# Nanobody mutations against a DUF2508 protein

The target is a DUF2508 domain-containing protein from Bacillaceae.

Target sequence: MFFRKKQKLSAAYDEKLIVLLDRSQKEWFQHRELLRLSFEQNDELEAQTKAAQAKYFFLFREAKKRKIRIKE

Starting nanobody, numbered sequentially along the chain: QVQLVESGGGLVQPGGSLRLSCAASGSTVSNYVMGWYRQAPGEQRESVASMFPDGGIDYADSVKGRFTISRDNAKNTVALQMNSLKPEDTAVYYCHAEDPLYIFGPDYWGQGTQVTVSS

In silico complex, binder last:
């Protein structure tokens, strides 16, 4: 029971991290596209884009530390 | 496809310096997670330094303060400046690249360059 519970919690954490990676990448790309299409300089959108990028790379570093390898 | 070619390895005395360079083709170094790894005989390959597209840099504890990773976007190269070299730094050094836009895509490796620190 304990061994299976520990494995289940670890796998659940990894699945959550994968979902967060995917979501944060999509959020970053959405902000990046909005910034690219911006007609005028937009400091708030630029800051939001940089924040979204930083969030993605924070999560990317976490996934590498856990040696998570997910194909397609 | 990404190709990486390392250069700059050699024989150096303790306390000396070397600068490694990695020329990349098939990728833009500023868009990739670029890194240096090393492997000494009989040991596992270990991360030495990594540079992320957002400007983040990670160093192994054993090289902090002595090694500096940098990139030159115009030449599409990544460098590792190695100062205060110790015999423990003797290894084959590998350039490494990973495209973070393909979260779990392939790693790319160079052929390696030998660094030997010896009296």
């Amino acid at each position: 029971m304990f061994f299976r519970k520990k494995q289940k919690l670890s796998a659940a954490y990894d699945e959550k991290l994968i979902v967060l990676l995917d979501r944060s990448q999509k959020e970053w790309f959405q902000h990046r596209e909005l910034l690219r299409l911006s007609f005028e300089q937009n400091d708030e959108l630029e800051a939001q884009t940089k924040a979204a990028q930083a969030k993605y790379f924070f999560l990317f570093r976490e996934a590498k530390k856990r040696k998570i390898r997910i194909k397609e | 496809q990404v190709q990486l070619v390392e250069s700059g390895g050699g024989l150096v005395q303790p306390g000396g310096s070397l600068r490694l360079s990695c020329a990349a083709s098939g990728s833009t170094v500023s868009n990739y997670v670029m890194g240096w790894y090393r492997q000494a005989p009989g040991e596992q390959r270990e991360s030495v330094a990594s540079m992320f597209p957002d400007g983040g840099i990670d160093y192994a504890d054993s090289v902090k303060g002595r090694f500096t990773i940098s990139r030159d976007n115009a030449k599409n190269t990544v460098a590792l400046q190695m100062n205060s070299l110790k015999p423990e730094d003797t290894a084959v050094y590998y350039c490494h690249a990973e495209d973070p836009l393909y979260i779990f895509g392939p790693d790319y490796w160079g052929q390696g360059t030998q660094v030997t620190v010896s009296s």

All structures and binding outcomes here are computational predictions, not measurements.

## The CDR loops

The first variant, F52N/P53S/F104L, changes the nanobody's CDR2 and CDR3. The starting design has no reliable placement on the target, so the old residues have no known partners. The variant is expected to be a weaker binder. It cannot be placed with confidence either, which leaves no contacts to explain the result.

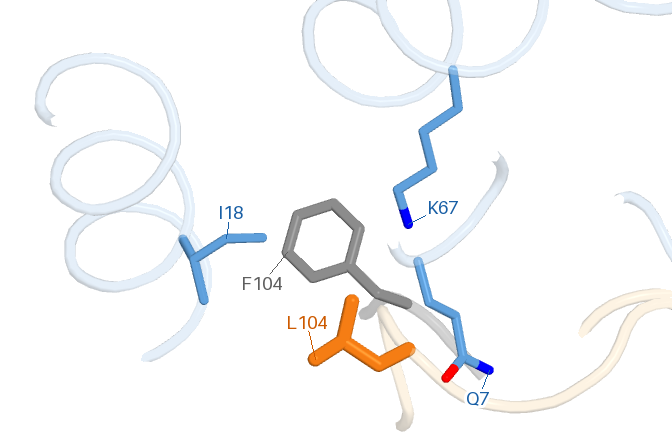
F104L near target Q7, I18 and K67, with the old binder overlaid on the new pose, the old side chain in gray, the new one in orange and target residues in blue. Throughout, dashed lines are the polar contacts of just the one model drawn; the text counts only contacts that most of the models share.

P100K replaces a CDR3 proline of the starting design, again with no established contacts. Weaker binding is expected. Lysine adds flexibility and a positive charge, but the docking stays too uncertain to say whether either matters.

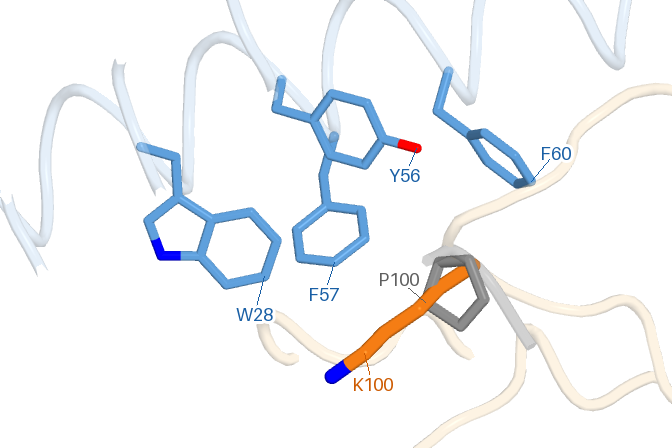
P100K with target W28, Y56, F57 and F60.

P53K makes the same exchange in CDR2, where the proline's partners are equally unknown. This variant is also expected to be a weaker binder than the start. Its position on the target remains unresolved and offers no explanation.

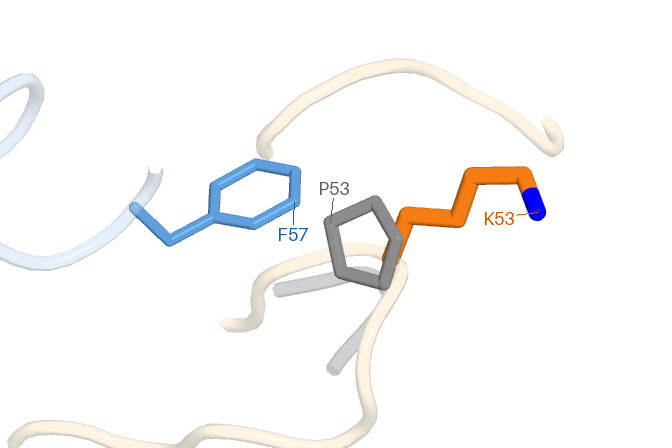
P53K beside target F57.

S30D/N31D/P100L/I103P alters CDR1 and CDR3 together, at residues that have no assigned contacts in the starting design. It is expected to be a much stronger binder and becomes the current lead.

The nanobody now has a defined pose. Its L100 lies against the target's aromatic W28, Y56, F57 and F60, and its backbone hydrogen-bonds to that Y56. Nanobody P103 rests on target L21 and F60. In CDR1, D31 forms a salt bridge with target R32, while D30 finds no lasting partner. Burying leucine among aromatic rings is a plausible source of the gain, as is stiffening the loop with proline, but no single mutation can be credited.

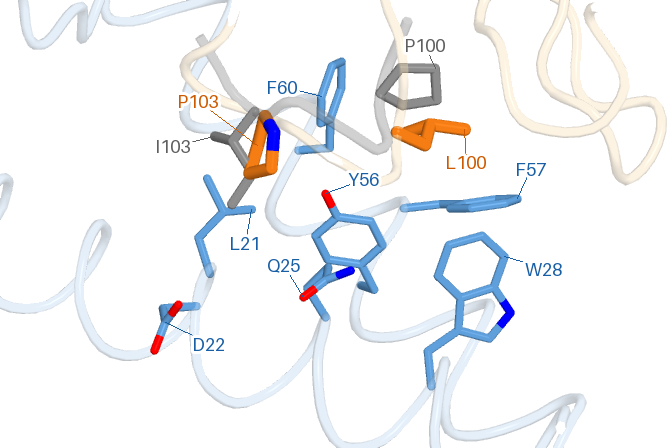
P100L and I103P with target L21, Q25, W28, Y56, F57 and F60.

## The aromatic patch and its charged edge

V33Y enlarges a CDR1 residue that touches target F60. The result is expected to be a stronger binder, and it takes over as the current lead. The tyrosine keeps F60 and extends to target K64, while nanobody F104 gains contact with target D22. A broad ring can probably cover both the phenylalanine and the hydrocarbon stem of the lysine, a span too great for valine.

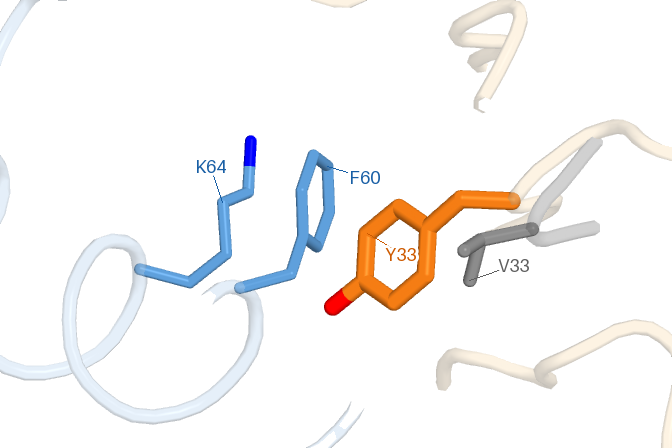
V33Y with target F60 and K64.

L100Y puts a tyrosine in CDR3, replacing the leucine that sits among target W28, Y56, F57 and F60. Expected binding falls sharply, and the nanobody no longer docks convincingly. Since this is a single mutation, the design is evidently sensitive to position 100. The likely problem is that a long, rigid ring with a polar tip does not fit where leucine does.

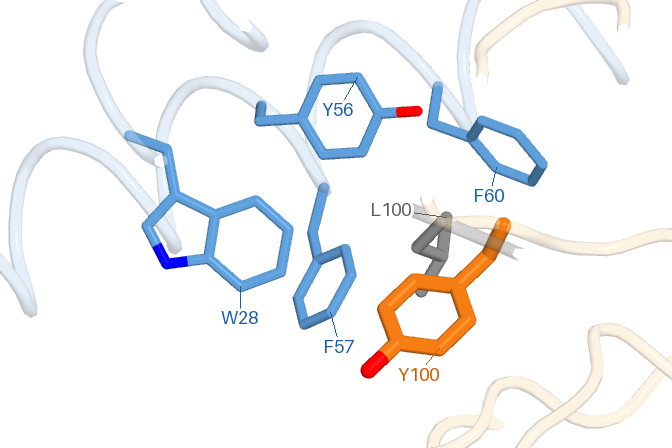
L100Y with target W28, Y56, F57 and F60.

In G56S/Y102L/F104Q, the nanobody's original G56 only grazes target R61, its Y102 grazes K71, and its F104 lies against D22 and I70. The variant is expected to be a weaker binder than the current lead.

The new S56 hydrogen-bonds to target R61, and nanobody P103 picks up I70. However, L102 has no consistent partner, Q104 merely brushes target K71 and E72, and the bridge from nanobody D31 to target R32 disappears. Losing the phenylalanine's nonpolar surface may outweigh the added hydrogen bond, though the mutations cannot be judged separately.

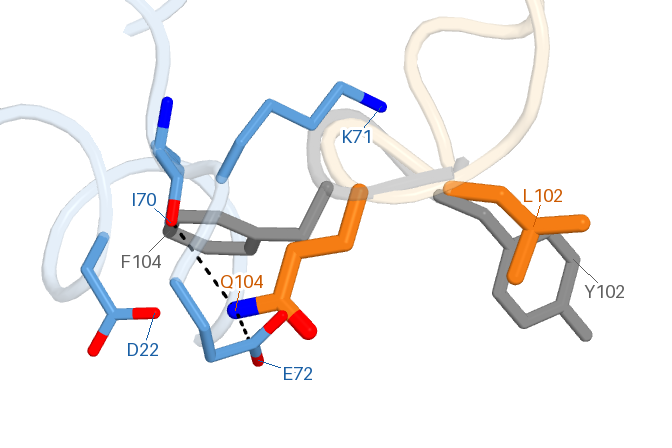
F104Q and Y102L with target D22, I70, K71 and E72.

E98Y replaces a CDR3 glutamate that leans on target F60 and forms salt bridges with K64 and K71. A much weaker binder is expected. Tyrosine preserves the F60 contact, but the lysine bridges are gone, as is the more distant link from nanobody D31 to target R32. This position appears to need its negative charge, for which a ring beside F60 is a poor substitute.

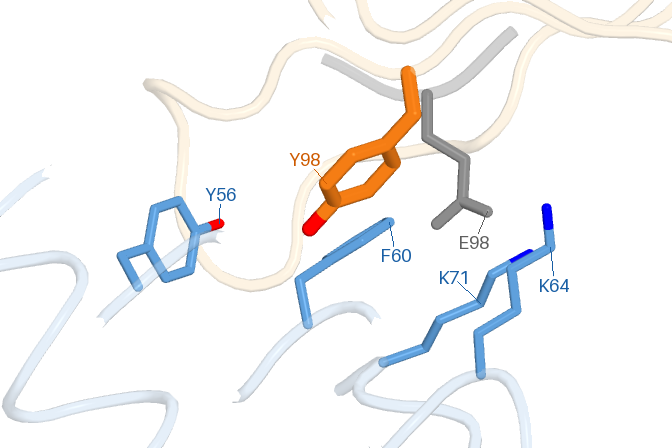
E98Y with target Y56, F60, K64 and K71.

## CDR3 and the target's C-terminal loop

Y102R changes the CDR3 tyrosine that makes only glancing contact with target K71. This variant is expected to be a stronger binder and is carried forward as the current lead.

The arginine forms a salt bridge with E72, the target's last residue. Nanobody F104 also gains a backbone-to-backbone hydrogen bond with E72, and P103 gains contact with target Y56. Pairing opposite charges probably holds the target's tail against CDR3, helping the neighbouring residues settle.

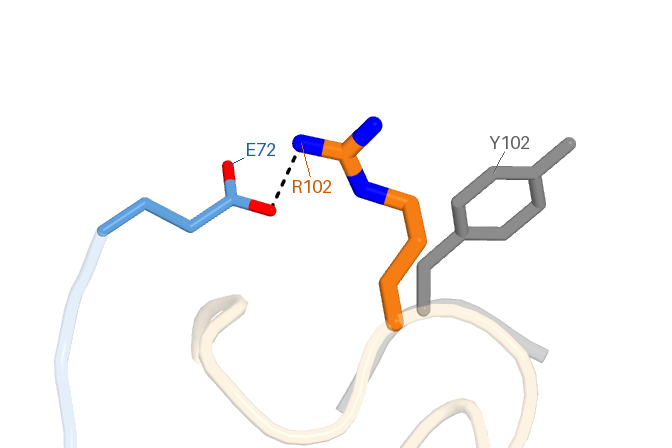
Y102R with target E72.

L100F/R102H/G105K stays within CDR3. In the current lead, L100 occupies the target's aromatic patch, R102 pairs with E72, and G105 lightly touches I70 and E72. The combination is expected to bind far more weakly, and it has no trustworthy pose.

Phenylalanine may fit poorly at 100, as tyrosine seems to. Histidine is shorter than arginine and mostly uncharged, and a lysine at 105 could crowd the target's tail. Any of these could contribute.

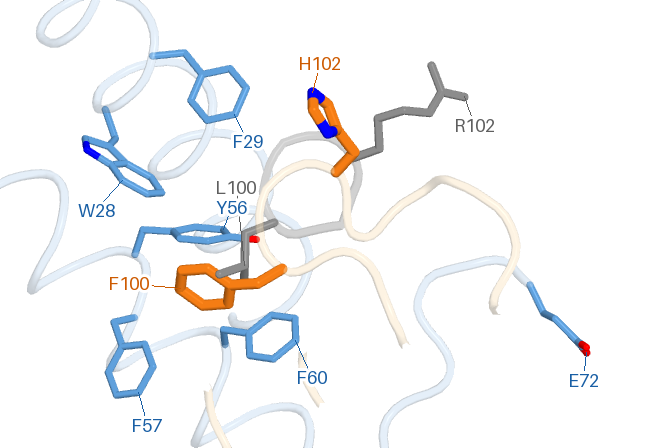
L100F and R102H with target W28, F29, Y56, F57, F60 and E72.

## CDR2 and the central helix contacts

I57T makes a CDR2 residue smaller and more polar, at a position with no persistent target contact. Expected binding is essentially unchanged, and the current lead keeps its isoleucine. Threonine does not engage the target either, which probably explains the tolerance.

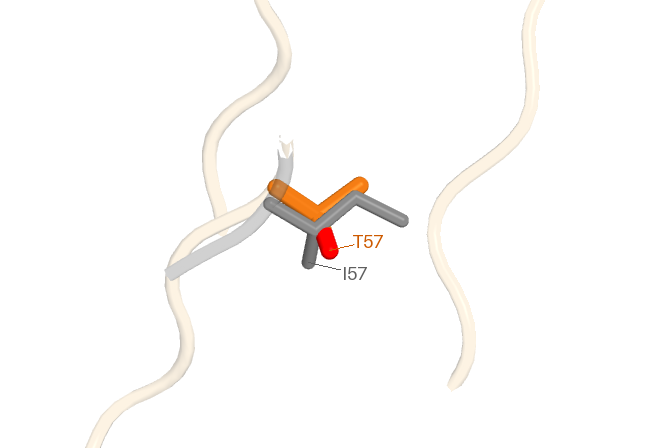
I57T, with no target residue close enough to be drawn.

D31E/D54Y/L100V/P103M involves all three CDRs. Beforehand, nanobody D31 bridges to target R32, D54 rests against F57, L100 sits in the aromatic patch, and P103 touches Q25 and Y56. The variant is expected to be a much weaker binder.

With no dependable pose, the causes are conjecture. Valine has less reach than leucine, methionine lacks proline's backbone restraint, and the larger residues at 31 and 54 may disturb the fit.

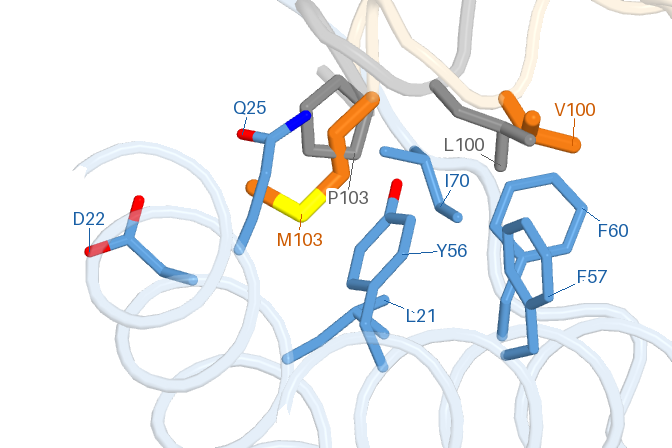
L100V and P103M with target L21, Q25, Y56, F57, F60 and I70.

F52M swaps out a CDR2 phenylalanine that lies against target F57, F60 and R61. The expectation is a weaker binder. Methionine reaches the same residues, but CDR3 suffers: P103 loses target Y56, and F104 loses both I18 and its backbone hydrogen bond with E72. A flat, rigid ring may brace the whole nanobody better than a flexible chain can, even when the immediate partners are identical.

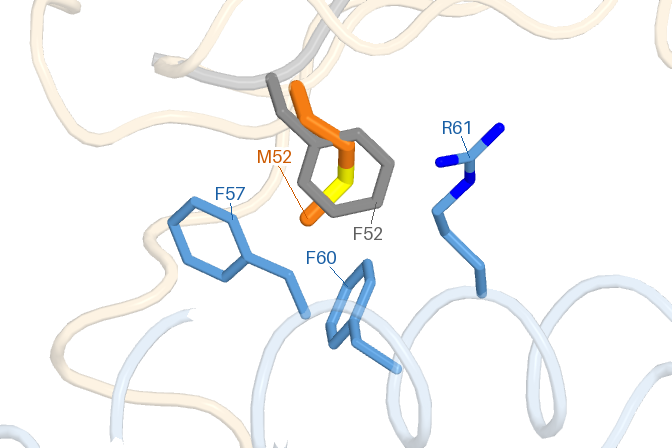
F52M with target F57, F60 and R61.

## CDR1 and CDR3 around the aromatic patch

Y33S/L100P/P103I shrinks the tyrosine covering target F60 and K64. It also restores the starting residues in place of L100, in the aromatic patch, and P103, against target Q25 and Y56. Binding is expected to be much weaker than for the current lead.

Nanobody S33 retains only F60. P100 keeps the backbone hydrogen bond and touches target F57 and F60, but no longer nestles against W28 or Y56. I103 contacts Y56 alone. Elsewhere, nanobody F52 gains K64 and L101 gains F29, while D31 loses R32 and F104 loses D22. Thinner coverage of the target's nonpolar surface is a reasonable explanation, although the loss cannot be assigned to one mutation.

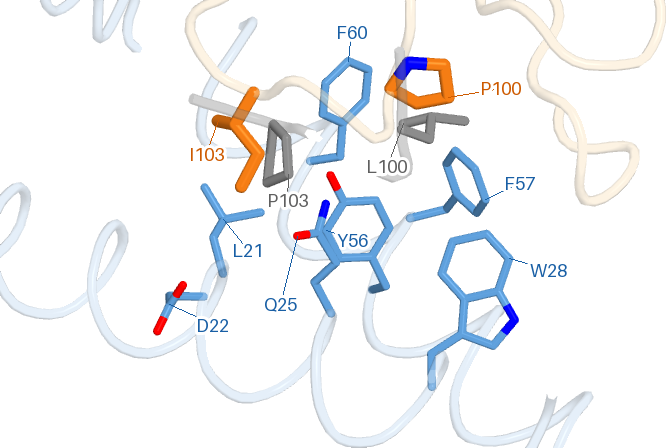
L100P and P103I with target L21, Q25, W28, Y56, F57 and F60.

T28S/V29I/L101G changes two CDR1 residues that have no regular target contact, along with a CDR3 leucine that touches target W28 and hydrogen-bonds through its backbone to Q25. The variant is expected to be a stronger binder and becomes the current lead.

Nanobody S28 and I29 still do not engage the target, and G101 only skims target Q25 and F29. L100 loses target W28, while P103 gains L21. These contacts do not readily explain the improvement. Glycine might let CDR3 turn with less strain, or the CDR1 mutations might help shape their own loop.

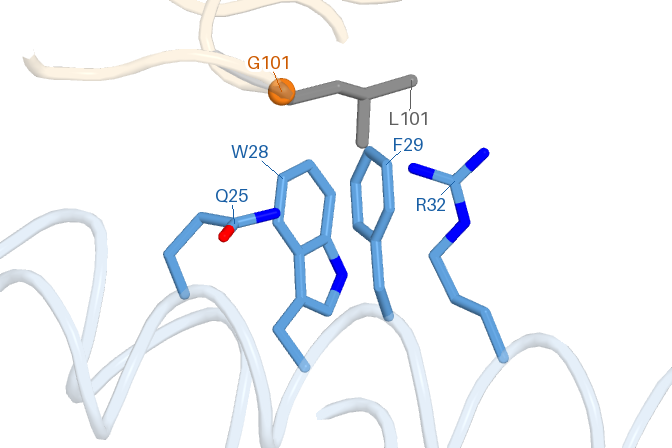
L101G with target Q25, W28, F29 and R32.

Y33I puts a branched aliphatic residue in place of the tyrosine spanning target F60 and K64. A large drop in binding strength is expected. Isoleucine touches F60 but misses K64. Nanobody P103 gains F60, yet F52 loses it, and F104 loses D22 and its backbone hydrogen bond with E72. Valine, serine and isoleucine all fall short of K64, suggesting that position 33 needs tyrosine's reach as well as a nonpolar surface.

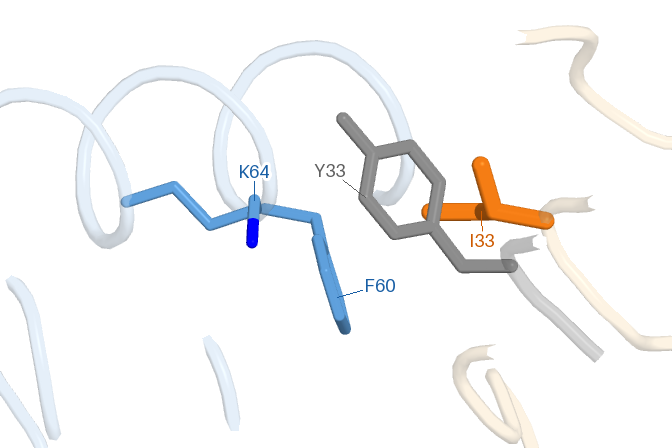
Y33I with target F60 and K64.

## The assembled interface

The best design overall carries T28S/V29I/S30D/N31D/V33Y/P100L/L101G/Y102R/I103P. It is expected to be a much stronger binder than the start, and its interface is predicted with confidence.

Final sequence: QVQLVESGGGLVQPGGSLRLSCAASGSSIDDYYMGWYRQAPGEQRESVASMFPDGGIDYADSVKGRFTISRDNAKNTVALQMNSLKPEDTAVYYCHAEDLGRPFGPDYWGQGTQVTVSS

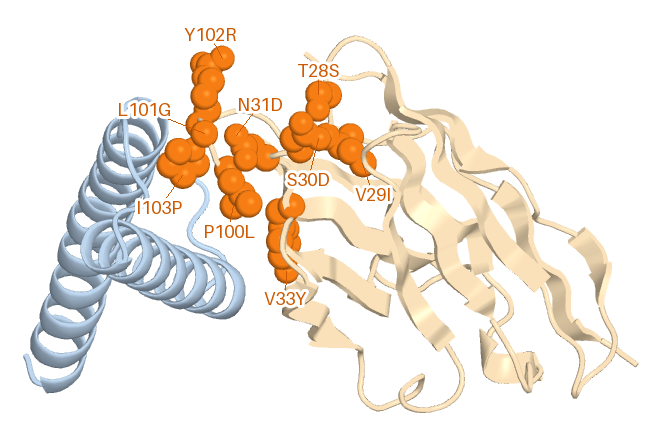
The final complex, with the target in pale blue, the nanobody in pale orange and side chains that differ from the start as orange spheres.

The predictions favor close coverage of the target's helical Y56, F57 and F60 by side chains of the right shape. On the nanobody, that means leucine at 100, a phenylalanine ring at 52, and a tyrosine at 33 that stretches from target F60 to K64. Nanobody P53 and D54 also lie against F57, with D54 hydrogen-bonding to target Q53. Alongside, nanobody P103 meets target L21, Q25 and Y56, and F104 covers I18, L21, D22 and I70, though neither position is tested alone.

Around this core, the predictions favor complementary charges. Single mutations support an acid at nanobody 98, facing target K64 and K71, and an arginine at 102, facing E72. The final model also pairs nanobody D31 with target R32, D58 with R61, and D107 with R69 and K71. Backbone hydrogen bonds from nanobody F104 and G105 secure the target's tail.

The changes predicted to be worth avoiding are a shorter side chain at nanobody 33, a flexible methionine at 52, loss of the charge at 98, and replacement of L100, particularly by tyrosine. Position 57 tolerates threonine, and glycine at 101 is part of the best design despite touching little.